Client: How does the starting design sit against TsaE, the tRNA threonylcarbamoyladenosine biosynthesis protein?

Target sequence: MEEAPAAAAPHDPTETRLTVTSPEQMRELGLRLAGLLRAGDLVMLTGELGAGKTTLTRGLGEGLGVRGAVTSPTFVIARVHPSLVDGPPLVHVDAYRLSGGLDDMEDLDLDVSLPDSVIVVEWGEGKVEELTDDRLEILIHRAVGDTTDEVRHVTLTGLGDRWAKADLDSLAG

Starting binder: SEEERERKREKLMRLLQKFGETAEKLAEIIEKGENIKRTAEKAGRQIKPLEILEKKIRKIMRELAQ

Computed backbone of the complex, before any changes:
């Protein structure tokens, strides 16, 4: 059970909840989120297959001004999208395929990339939390019982001092 | 085991290559910089990766020397 806003301590999580009703709104959320991100940020995306994780990441890439189409990695575990605007690159990781656990993660050297990059990890639970205490966790899920609608509920939780005073409510748009 | 030592050697070579690439990127940022504030920001983002790589390299070298 995640807590309501108004956490005062520097280490308390911050949280906001949003509803998006179309893939375009999900992409636009990614665009707005990019405005809060900077080199060194780790974003963890969790959601069912087809929930919109890659759509959100595409918006993030657009907002960060990176090169290349952002698509789900099919045959690679990680893809680096260099900046076209002299900003940080986007490192996009799909951790679902990292069945070997921590050893496979060490081969990616994400700890080396993180200070210079925005890293987005799909399915990163249990695999990337030790990279940094400062994380943005995003949960995307379909509305209950809605199989024909594109409604998604998005929960964003900021962890650590980096996110303690971030205005996540500004993402509501 | 010898398999573990071989894997460590392969990792060491990869890290040394990454260190060199990162150092070259830093040198290029400094050489081509026209705005001191922007150059310092970009250069700073390379320093931490170099520190991390240096520590990883030293650790593996120490382990291989045992």
């Amino acid at each position: 059970m995640e807590e309501a806003p108004a956490a005062a301590a520097p280490h308390d999580p911050t949280e906001t909840r949003l509803t998006v009703t179309s893939p375009e709104q999900m992409r636009e959320l990614g665009l707005r989120l990019a405005g809060l991100l900077r080199a060194g940020d780790l974003v963890m995306l969790t959601g069912e297959l087809g929930a919109g994780k890659t759509t959100l990441t595409r918006g993030l890439g657009e907002g960060l001004g990176v090169r290349g189409a952002v698509t789900s990695p099919t045959f690679v575990i990680a893809r680096v999208h260099p900046s076209l605007v002299d900003g940080p690159p986007l490192v996009h990781v799909d951790a679902y395929r990292l069945s070997g656990g921590l050893d496979d993660m060490e081969d990616l050297d994400l700890d080396v990339s993180l200070p210079d990059s925005v890293i987005v990890v799909e399915w990163g639970e249990g695999k990337v939390e030790e990279l940094t205490d400062d994380r943005l966790e995003i949960l995307i899920h379909r509305a209950v019982g809605d199989t024909t609608d594109e409604v998604r509920h998005v929960t964003l939780t900021g962890l650590g001092d980096r996110w303690a005073k971030a205005d996540l409510d500004s993402l509501a748009g | 085991s010898e398999e573990e030592r071989e894997r460590k050697r392969e990792k060491l070579m990869r890290l040394l290559q990454k260190f060199g690439e990162t150092a070259e990127k830093l040198a290029e940022i400094i050489e081509k910089g026209e705005n001191i504030k922007r150059t310092a920001e970009k250069a700073g983002r390379q320093i931490k990766p170099l520190e991390i790589l240096e520590k990883k390299i030293r650790k593996i070298m120490r382990e291989l020397a045992q």

Consultant: Every structure and outcome here is computed, not measured. The binder's two helices face an acidic patch. On the first, Lys11, Arg14 and Lys25 form salt bridges with the target's Glu106, Asp107, Asp109 and Asp116. The second reaches Asp86, Asp111 and Asp116 and lies across Val112 and Pro115. All substitutions are in the binder, and residues numbered above 66 are the target's.

Client: We begin with leucine in place of Ile30, which has no steady target contact, and lysine in place of Pro49, which rests on Pro115. What happens?

Consultant: Predicted binding is improved, and this becomes the working design. Lys49 lies against Val112 and Pro115 and takes over the Asp116 salt bridge from Arg45. Leu30 makes no contact, so lysine is the likelier cause: its carbon chain suits the nonpolar surface, and its charged tip suits the aspartate.

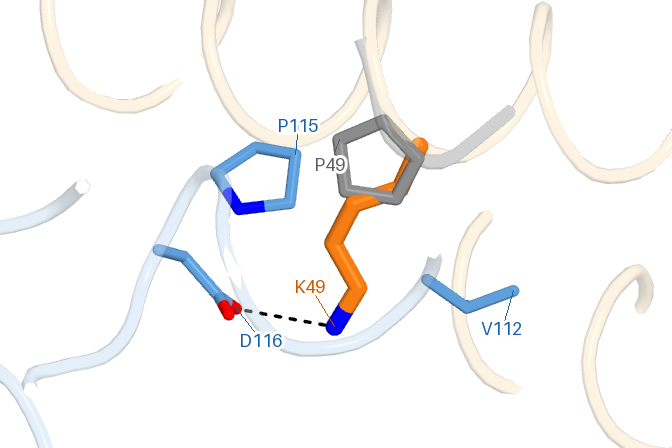
Lysine (orange) in place of Pro49 (gray), with the target's Val112, Pro115 and Asp116 (blue). In every panel, a dashed line is a polar contact in that particular model; the discussion ignores those that don't recur across predictions.

Client: What about asparagine in place of Arg14, which pairs with Asp107, and tyrosine in place of that new Lys49?

Consultant: Predicted binding is greatly reduced, and no reliable pose emerges. Both substitutions remove a positive charge facing an aspartate, so either could be responsible.

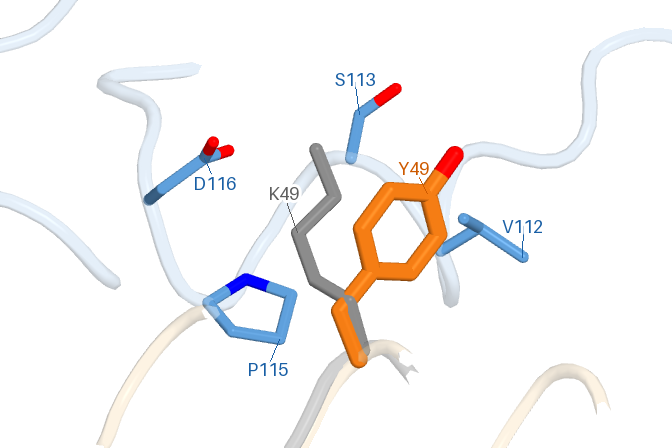
Tyrosine in place of Lys49, overlaid on the earlier pose near Val112, Pro115 and Asp116.

Client: And glutamate in place of Arg14, with methionine in place of Leu15, which grazes Asp109?

Consultant: Again predicted binding is sharply reduced, leaving the placement uncertain. Glutamate would probably repel Asp107, though methionine's share is unknown.

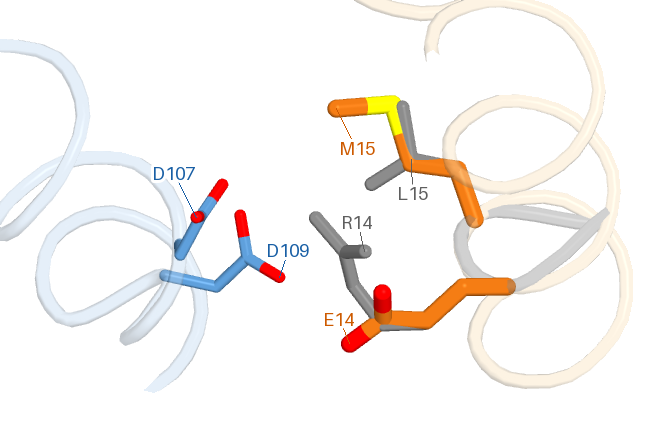
Glutamate in place of Arg14 and methionine in place of Leu15, overlaid on the earlier pose near Asp107 and Asp109.

Client: Arg45, on the second helix, lies against Pro115, Asp116 and the target's Ala39. Suppose we put leucine in place of Arg45 and tyrosine in place of Lys49?

Consultant: The pair leaves predicted binding much reduced, without a dependable pose. Both variants carrying Tyr49 fare badly, which casts suspicion on it without isolating it.

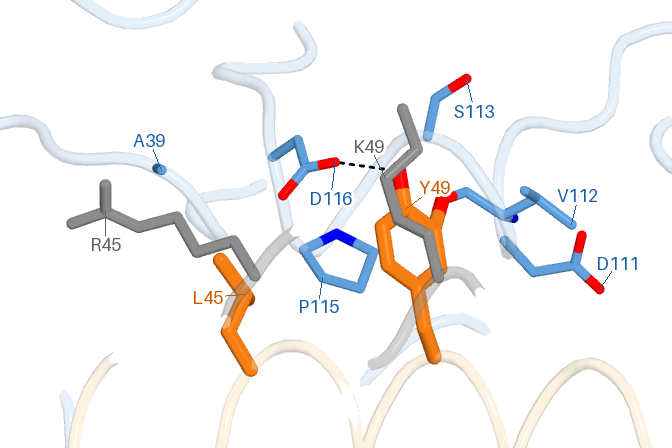
Leucine in place of Arg45 and tyrosine in place of Lys49, near the target's Ala39, Val112, Pro115 and Asp116.

Client: Arg38 and Lys42 both form salt bridges with Asp86. How do glutamate in place of Arg38 and arginine in place of Lys42 fare?

Consultant: Predicted binding is essentially unchanged, so the working design stays. Glu38 makes no steady contact, while Arg42 keeps the salt bridge. A positive charge at 42 may be enough for Asp86.

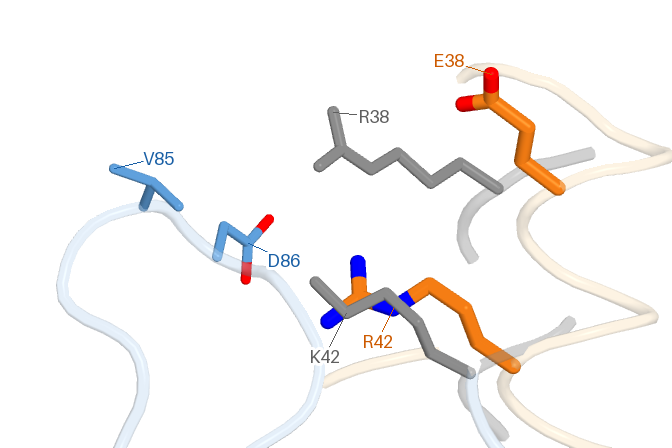
Glutamate in place of Arg38 and arginine in place of Lys42, beside Val85 and Asp86.

Client: Back on the first helix, what of methionine in place of Lys18, which pairs with Asp109, and serine in place of Ala23, which has no target contact?

Consultant: This round improves predicted binding, and both carry forward. Met18 brushes Asp109 and Val112, Ser23 makes no contact, and Lys11 now pairs with Asp109. Methionine may suit the nonpolar Val112 while Lys11 covers the charge, but serine's effect cannot be separated. The binder's Glu34 also ends up near the like-charged Asp86.

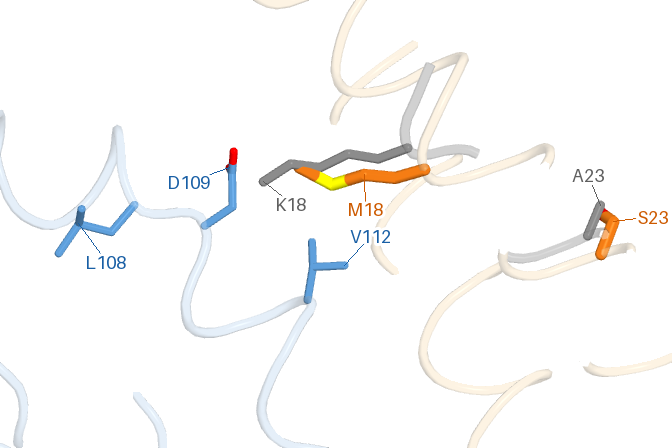
Methionine in place of Lys18 and serine in place of Ala23, with Leu108, Asp109 and Val112.

Client: Lys11 now pairs with Asp109, and Lys49 with Asp116. What about arginine in place of each?

Consultant: Predicted binding is heavily reduced, with no trustworthy pose. The charges are preserved, so the broader shape of arginine may be the trouble at one of these sites.

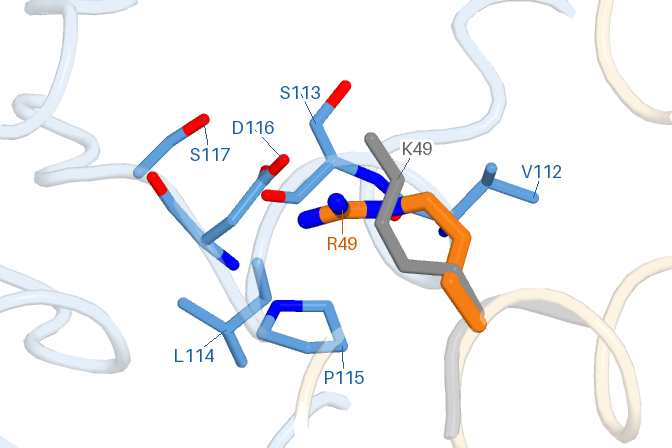
Arginine in place of Lys49, overlaid on the earlier pose near Val112, Pro115 and Asp116.

Client: Next comes phenylalanine in place of Lys49, with leucine in place of Ile52, which sits against Asp111 and Val112.

Consultant: There is a large reduction in predicted binding, and the binder finds no convincing position. Phenylalanine cannot pair with Asp116, a plausible cost, although leucine's different branching could also matter.

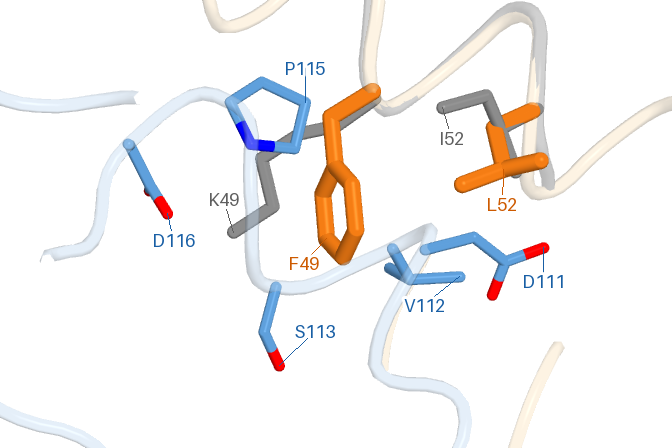
Phenylalanine in place of Lys49 and leucine in place of Ile52, overlaid on the earlier pose near Asp111, Val112 and Asp116.

Client: How about histidine in place of Met18, by Val112, and tryptophan in place of Gln46, which hydrogen-bonds to Asp116?

Consultant: Predicted binding is strongly reduced. His18 packs against Val112 and Trp46 against Asp116, but the glutamine's hydrogen bond is gone. That loss, or a more polar ring beside the valine, may explain it.

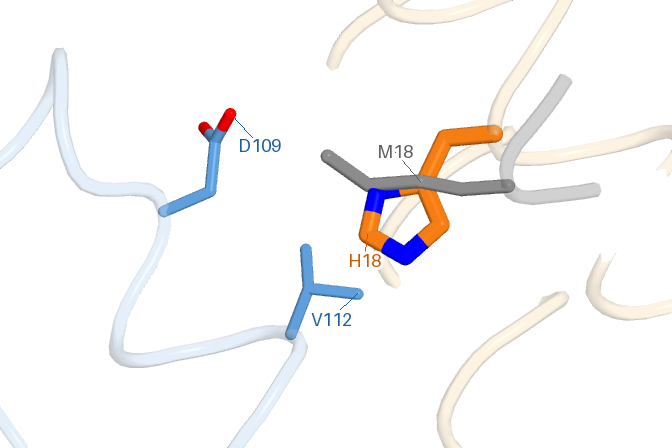
Histidine in place of Met18, near Asp109 and Val112.

Client: And arginine in place of Lys11, Asp109's partner, with alanine in place of Arg45, which lies over Pro115 and Asp116?

Consultant: Here predicted binding is improved, giving a new working design. Arg11 bridges both Asp107 and Asp109, as its broad charged tip allows, and Ala45 still touches Pro115 and Asp116. Either may supply the gain. It also suggests Arg49 was the problem in the double-arginine round.

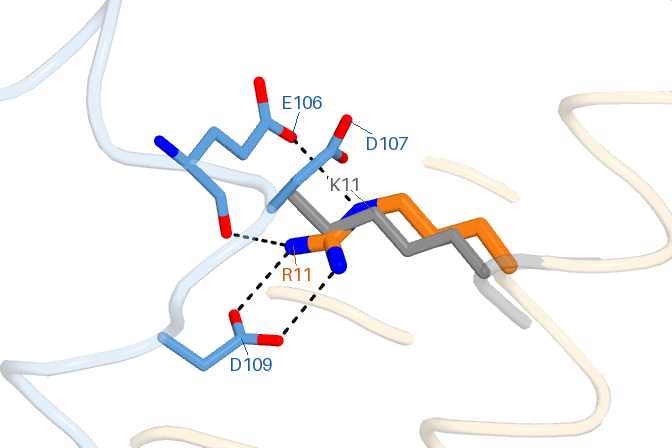
Arginine in place of Lys11, with Glu106, Asp107 and Asp109.

Client: What follows from glycine in place of Lys42, Asp86's partner, and isoleucine in place of that Ala45?

Consultant: A steep reduction in predicted binding. Ile45 touches the same residues as alanine, while Gly42 loses the salt bridge. Glycine also tends to loosen helices, making it the likelier culprit.

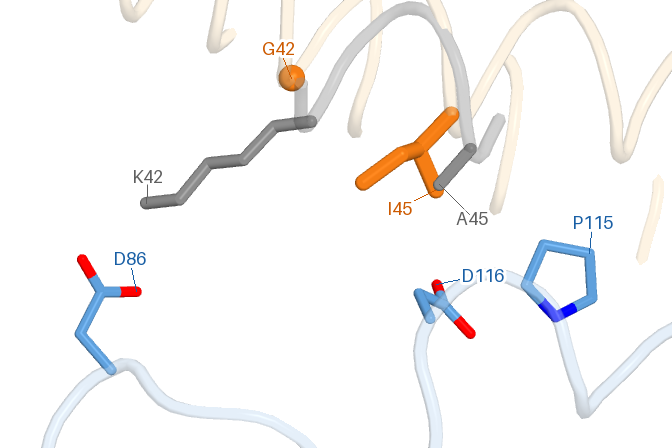
Glycine in place of Lys42 and isoleucine in place of Ala45, with Asp86, Pro115 and Asp116.

Client: Suppose we put isoleucine in place of Leu30, still without target contact, and glutamate in place of Arg38, which binds Asp86's side chain and backbone?

Consultant: Predicted binding is about the same, and neither is kept. Ile30 makes no contact, and Glu38 sits near Asp86 despite their like charges. Arg38 again looks dispensable, and the result supports Lys49 as the source of the first gain.

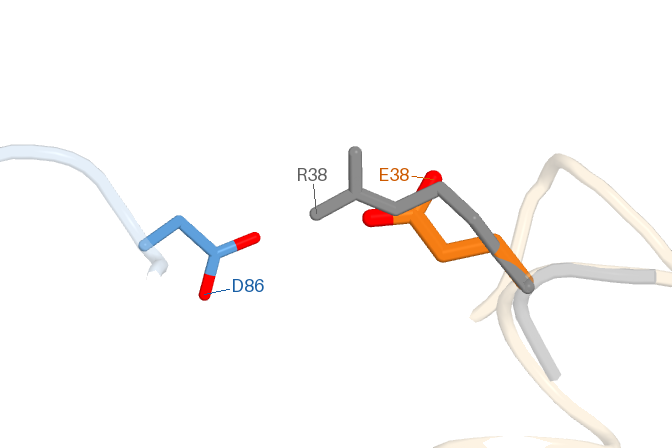
Glutamate in place of Arg38, beside Asp86.

Client: Met18 and Lys49 both touch Val112. What about phenylalanine in place of Met18 and glutamate in place of Lys49?

Consultant: Predicted binding is severely reduced, and no pose is credible. Glu49 would face Asp116 with the same charge, a likely penalty that obscures any effect of Phe18.

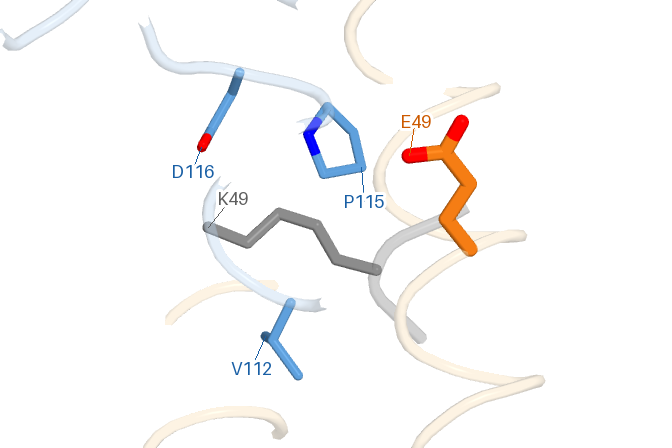
Glutamate in place of Lys49, overlaid on the earlier pose near Val112, Pro115 and Asp116.

Client: Then arginine in place of Leu15, at the edge of Asp109, and asparagine in place of Ile52, which rests on Asp111?

Consultant: That greatly reduces predicted binding. Arg15 gains salt bridges to Glu106 and Asp109, and Asn52 hydrogen-bonds to Asp111's backbone. However, Arg11 loses Asp109 and the binder's Lys56 leaves Val112. The new polar contacts apparently cannot make up for the nonpolar packing and pairing they displace.

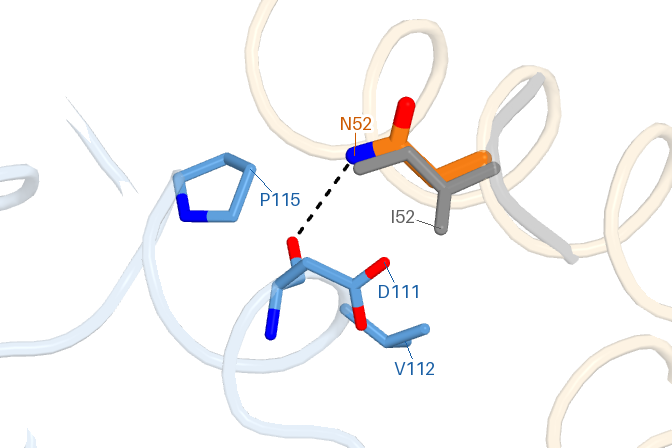
Asparagine in place of Ile52, with Asp111, Val112 and Pro115.

Client: On the second helix, Lys48 leans on Pro115 and Leu53 on Val112. What of glutamine in place of Lys48 and tryptophan in place of Leu53?

Consultant: With these, predicted binding is much reduced and the pose is unresolved. Tryptophan may be too bulky beside Val112, though losing a positive charge could contribute.

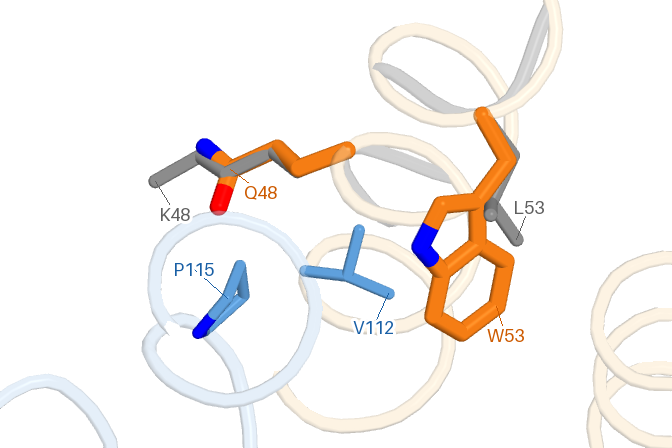
Glutamine in place of Lys48 and tryptophan in place of Leu53, overlaid on the earlier pose near Val112 and Pro115.

Client: How does lysine do in place of both Arg11, which spans Asp107 and Asp109, and Ala45, over Pro115?

Consultant: Predicted binding is sharply reduced. Lys11 keeps only Asp109, and Lys45 reaches the target's Ala39 much as arginine did. This nearly reverses the latest gain, again without showing which position matters more.

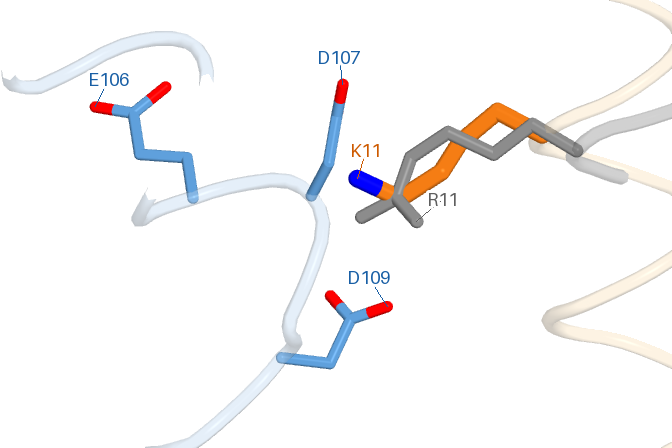
Lysine in place of Arg11, with Glu106, Asp107 and Asp109.

Client: And glutamate in place of that same Arg11, with arginine in place of Lys49, Asp116's partner?

Consultant: The reduction in predicted binding is large. Glu11 has no steady contact, whereas Arg49 keeps lysine's contacts and hydrogen-bonds to Val112's backbone. The charge reversal at 11 is the clearer explanation, though Arg49 remains suspect.

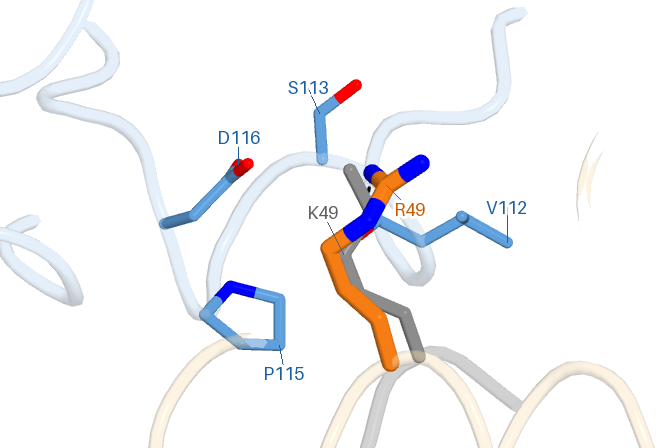
Arginine in place of Lys49, with Val112, Ser113, Pro115 and Asp116.

Client: What about glutamate in place of both Leu15, near Asp109, and Arg38, paired with Asp86?

Consultant: Predicted binding is heavily reduced, with no reliable placement. Since Glu38 is tolerated in earlier rounds, Glu15 probably does the damage by repelling Asp109.

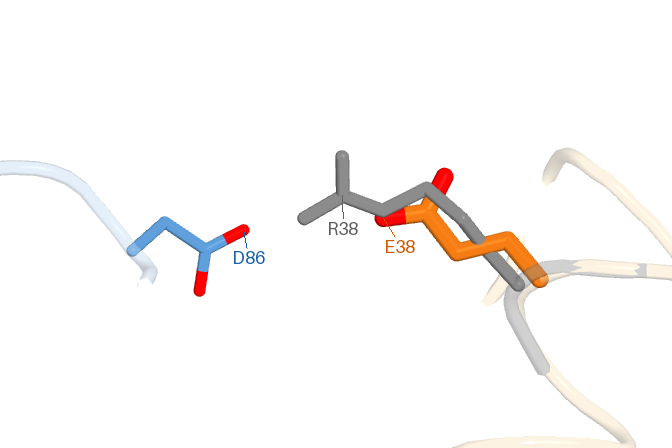
Glutamate in place of Arg38, overlaid on the earlier pose beside Asp86.

Client: And phenylalanine in place of Leu15, with methionine in place of Ile52, beside Asp109 and Asp111 respectively?

Consultant: These too leave predicted binding greatly reduced. Phe15 packs against Asp109 and Met52 against Asp111 and Val112, but Arg11 loses Asp107 and Met18 leaves Val112. The new side chains may push their neighbors out of position.

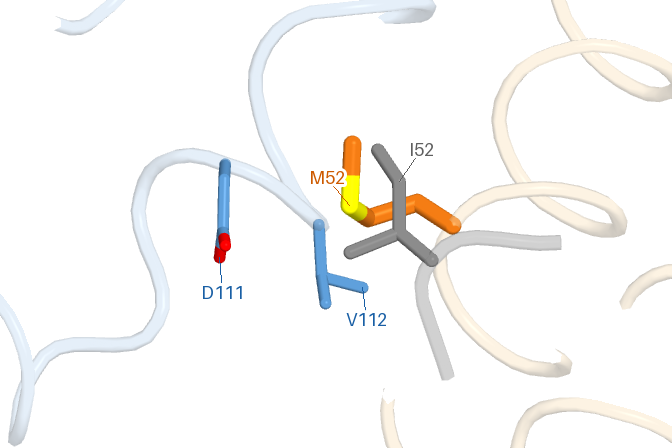
Methionine in place of Ile52, with Asp111 and Val112.

Client: Which design comes out best overall?

Consultant: The working design with Arg11, Met18, Ser23, Leu30, Ala45 and Lys49. Its predicted binding is greatly improved over the start, and its interface is modelled with confidence.

Final binder: SEEERERKRERLMRLLQMFGETSEKLAEILEKGENIKRTAEKAGAQIKKLEILEKKIRKIMRELAQ

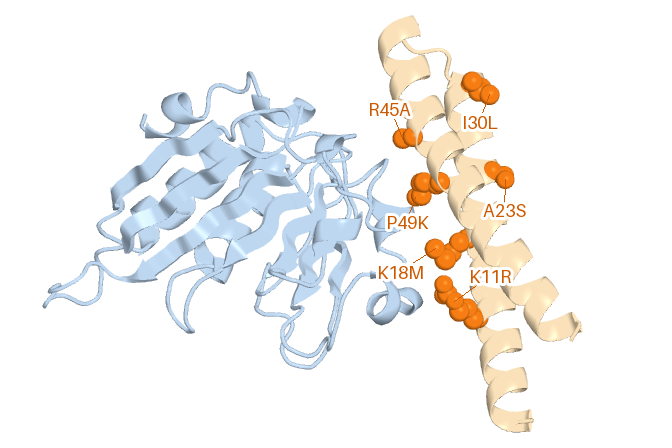
The final complex, with the target pale blue, the binder pale orange and side chains that differ from the start as orange spheres.

Client: So what does this target want from a binder?

Consultant: The predictions favor positive charges around a compact nonpolar center. Arginine at 11 spans Asp107 and Asp109, lysine or arginine at 42 meets Asp86, and lysine at 49 crosses Val112 and Pro115 to reach Asp116. Lys25 and Gln46 also hold Asp116, while Lys56 pairs with Asp109 and Asp111. Met18, Ala45, Ile52, Leu53 and the chain of Lys48 cover the stretch from Asp111 to Pro115. Positions 30 and 38 appear flexible.

Because substitutions come in pairs, the warnings are inferences. The predictions disfavor acidic residues at 11, 14, 15 and 49, aromatic rings at 15, 18, 46, 49 and 53, glycine at 42, and replacing Leu15, Lys49 or Ile52, even with something similar.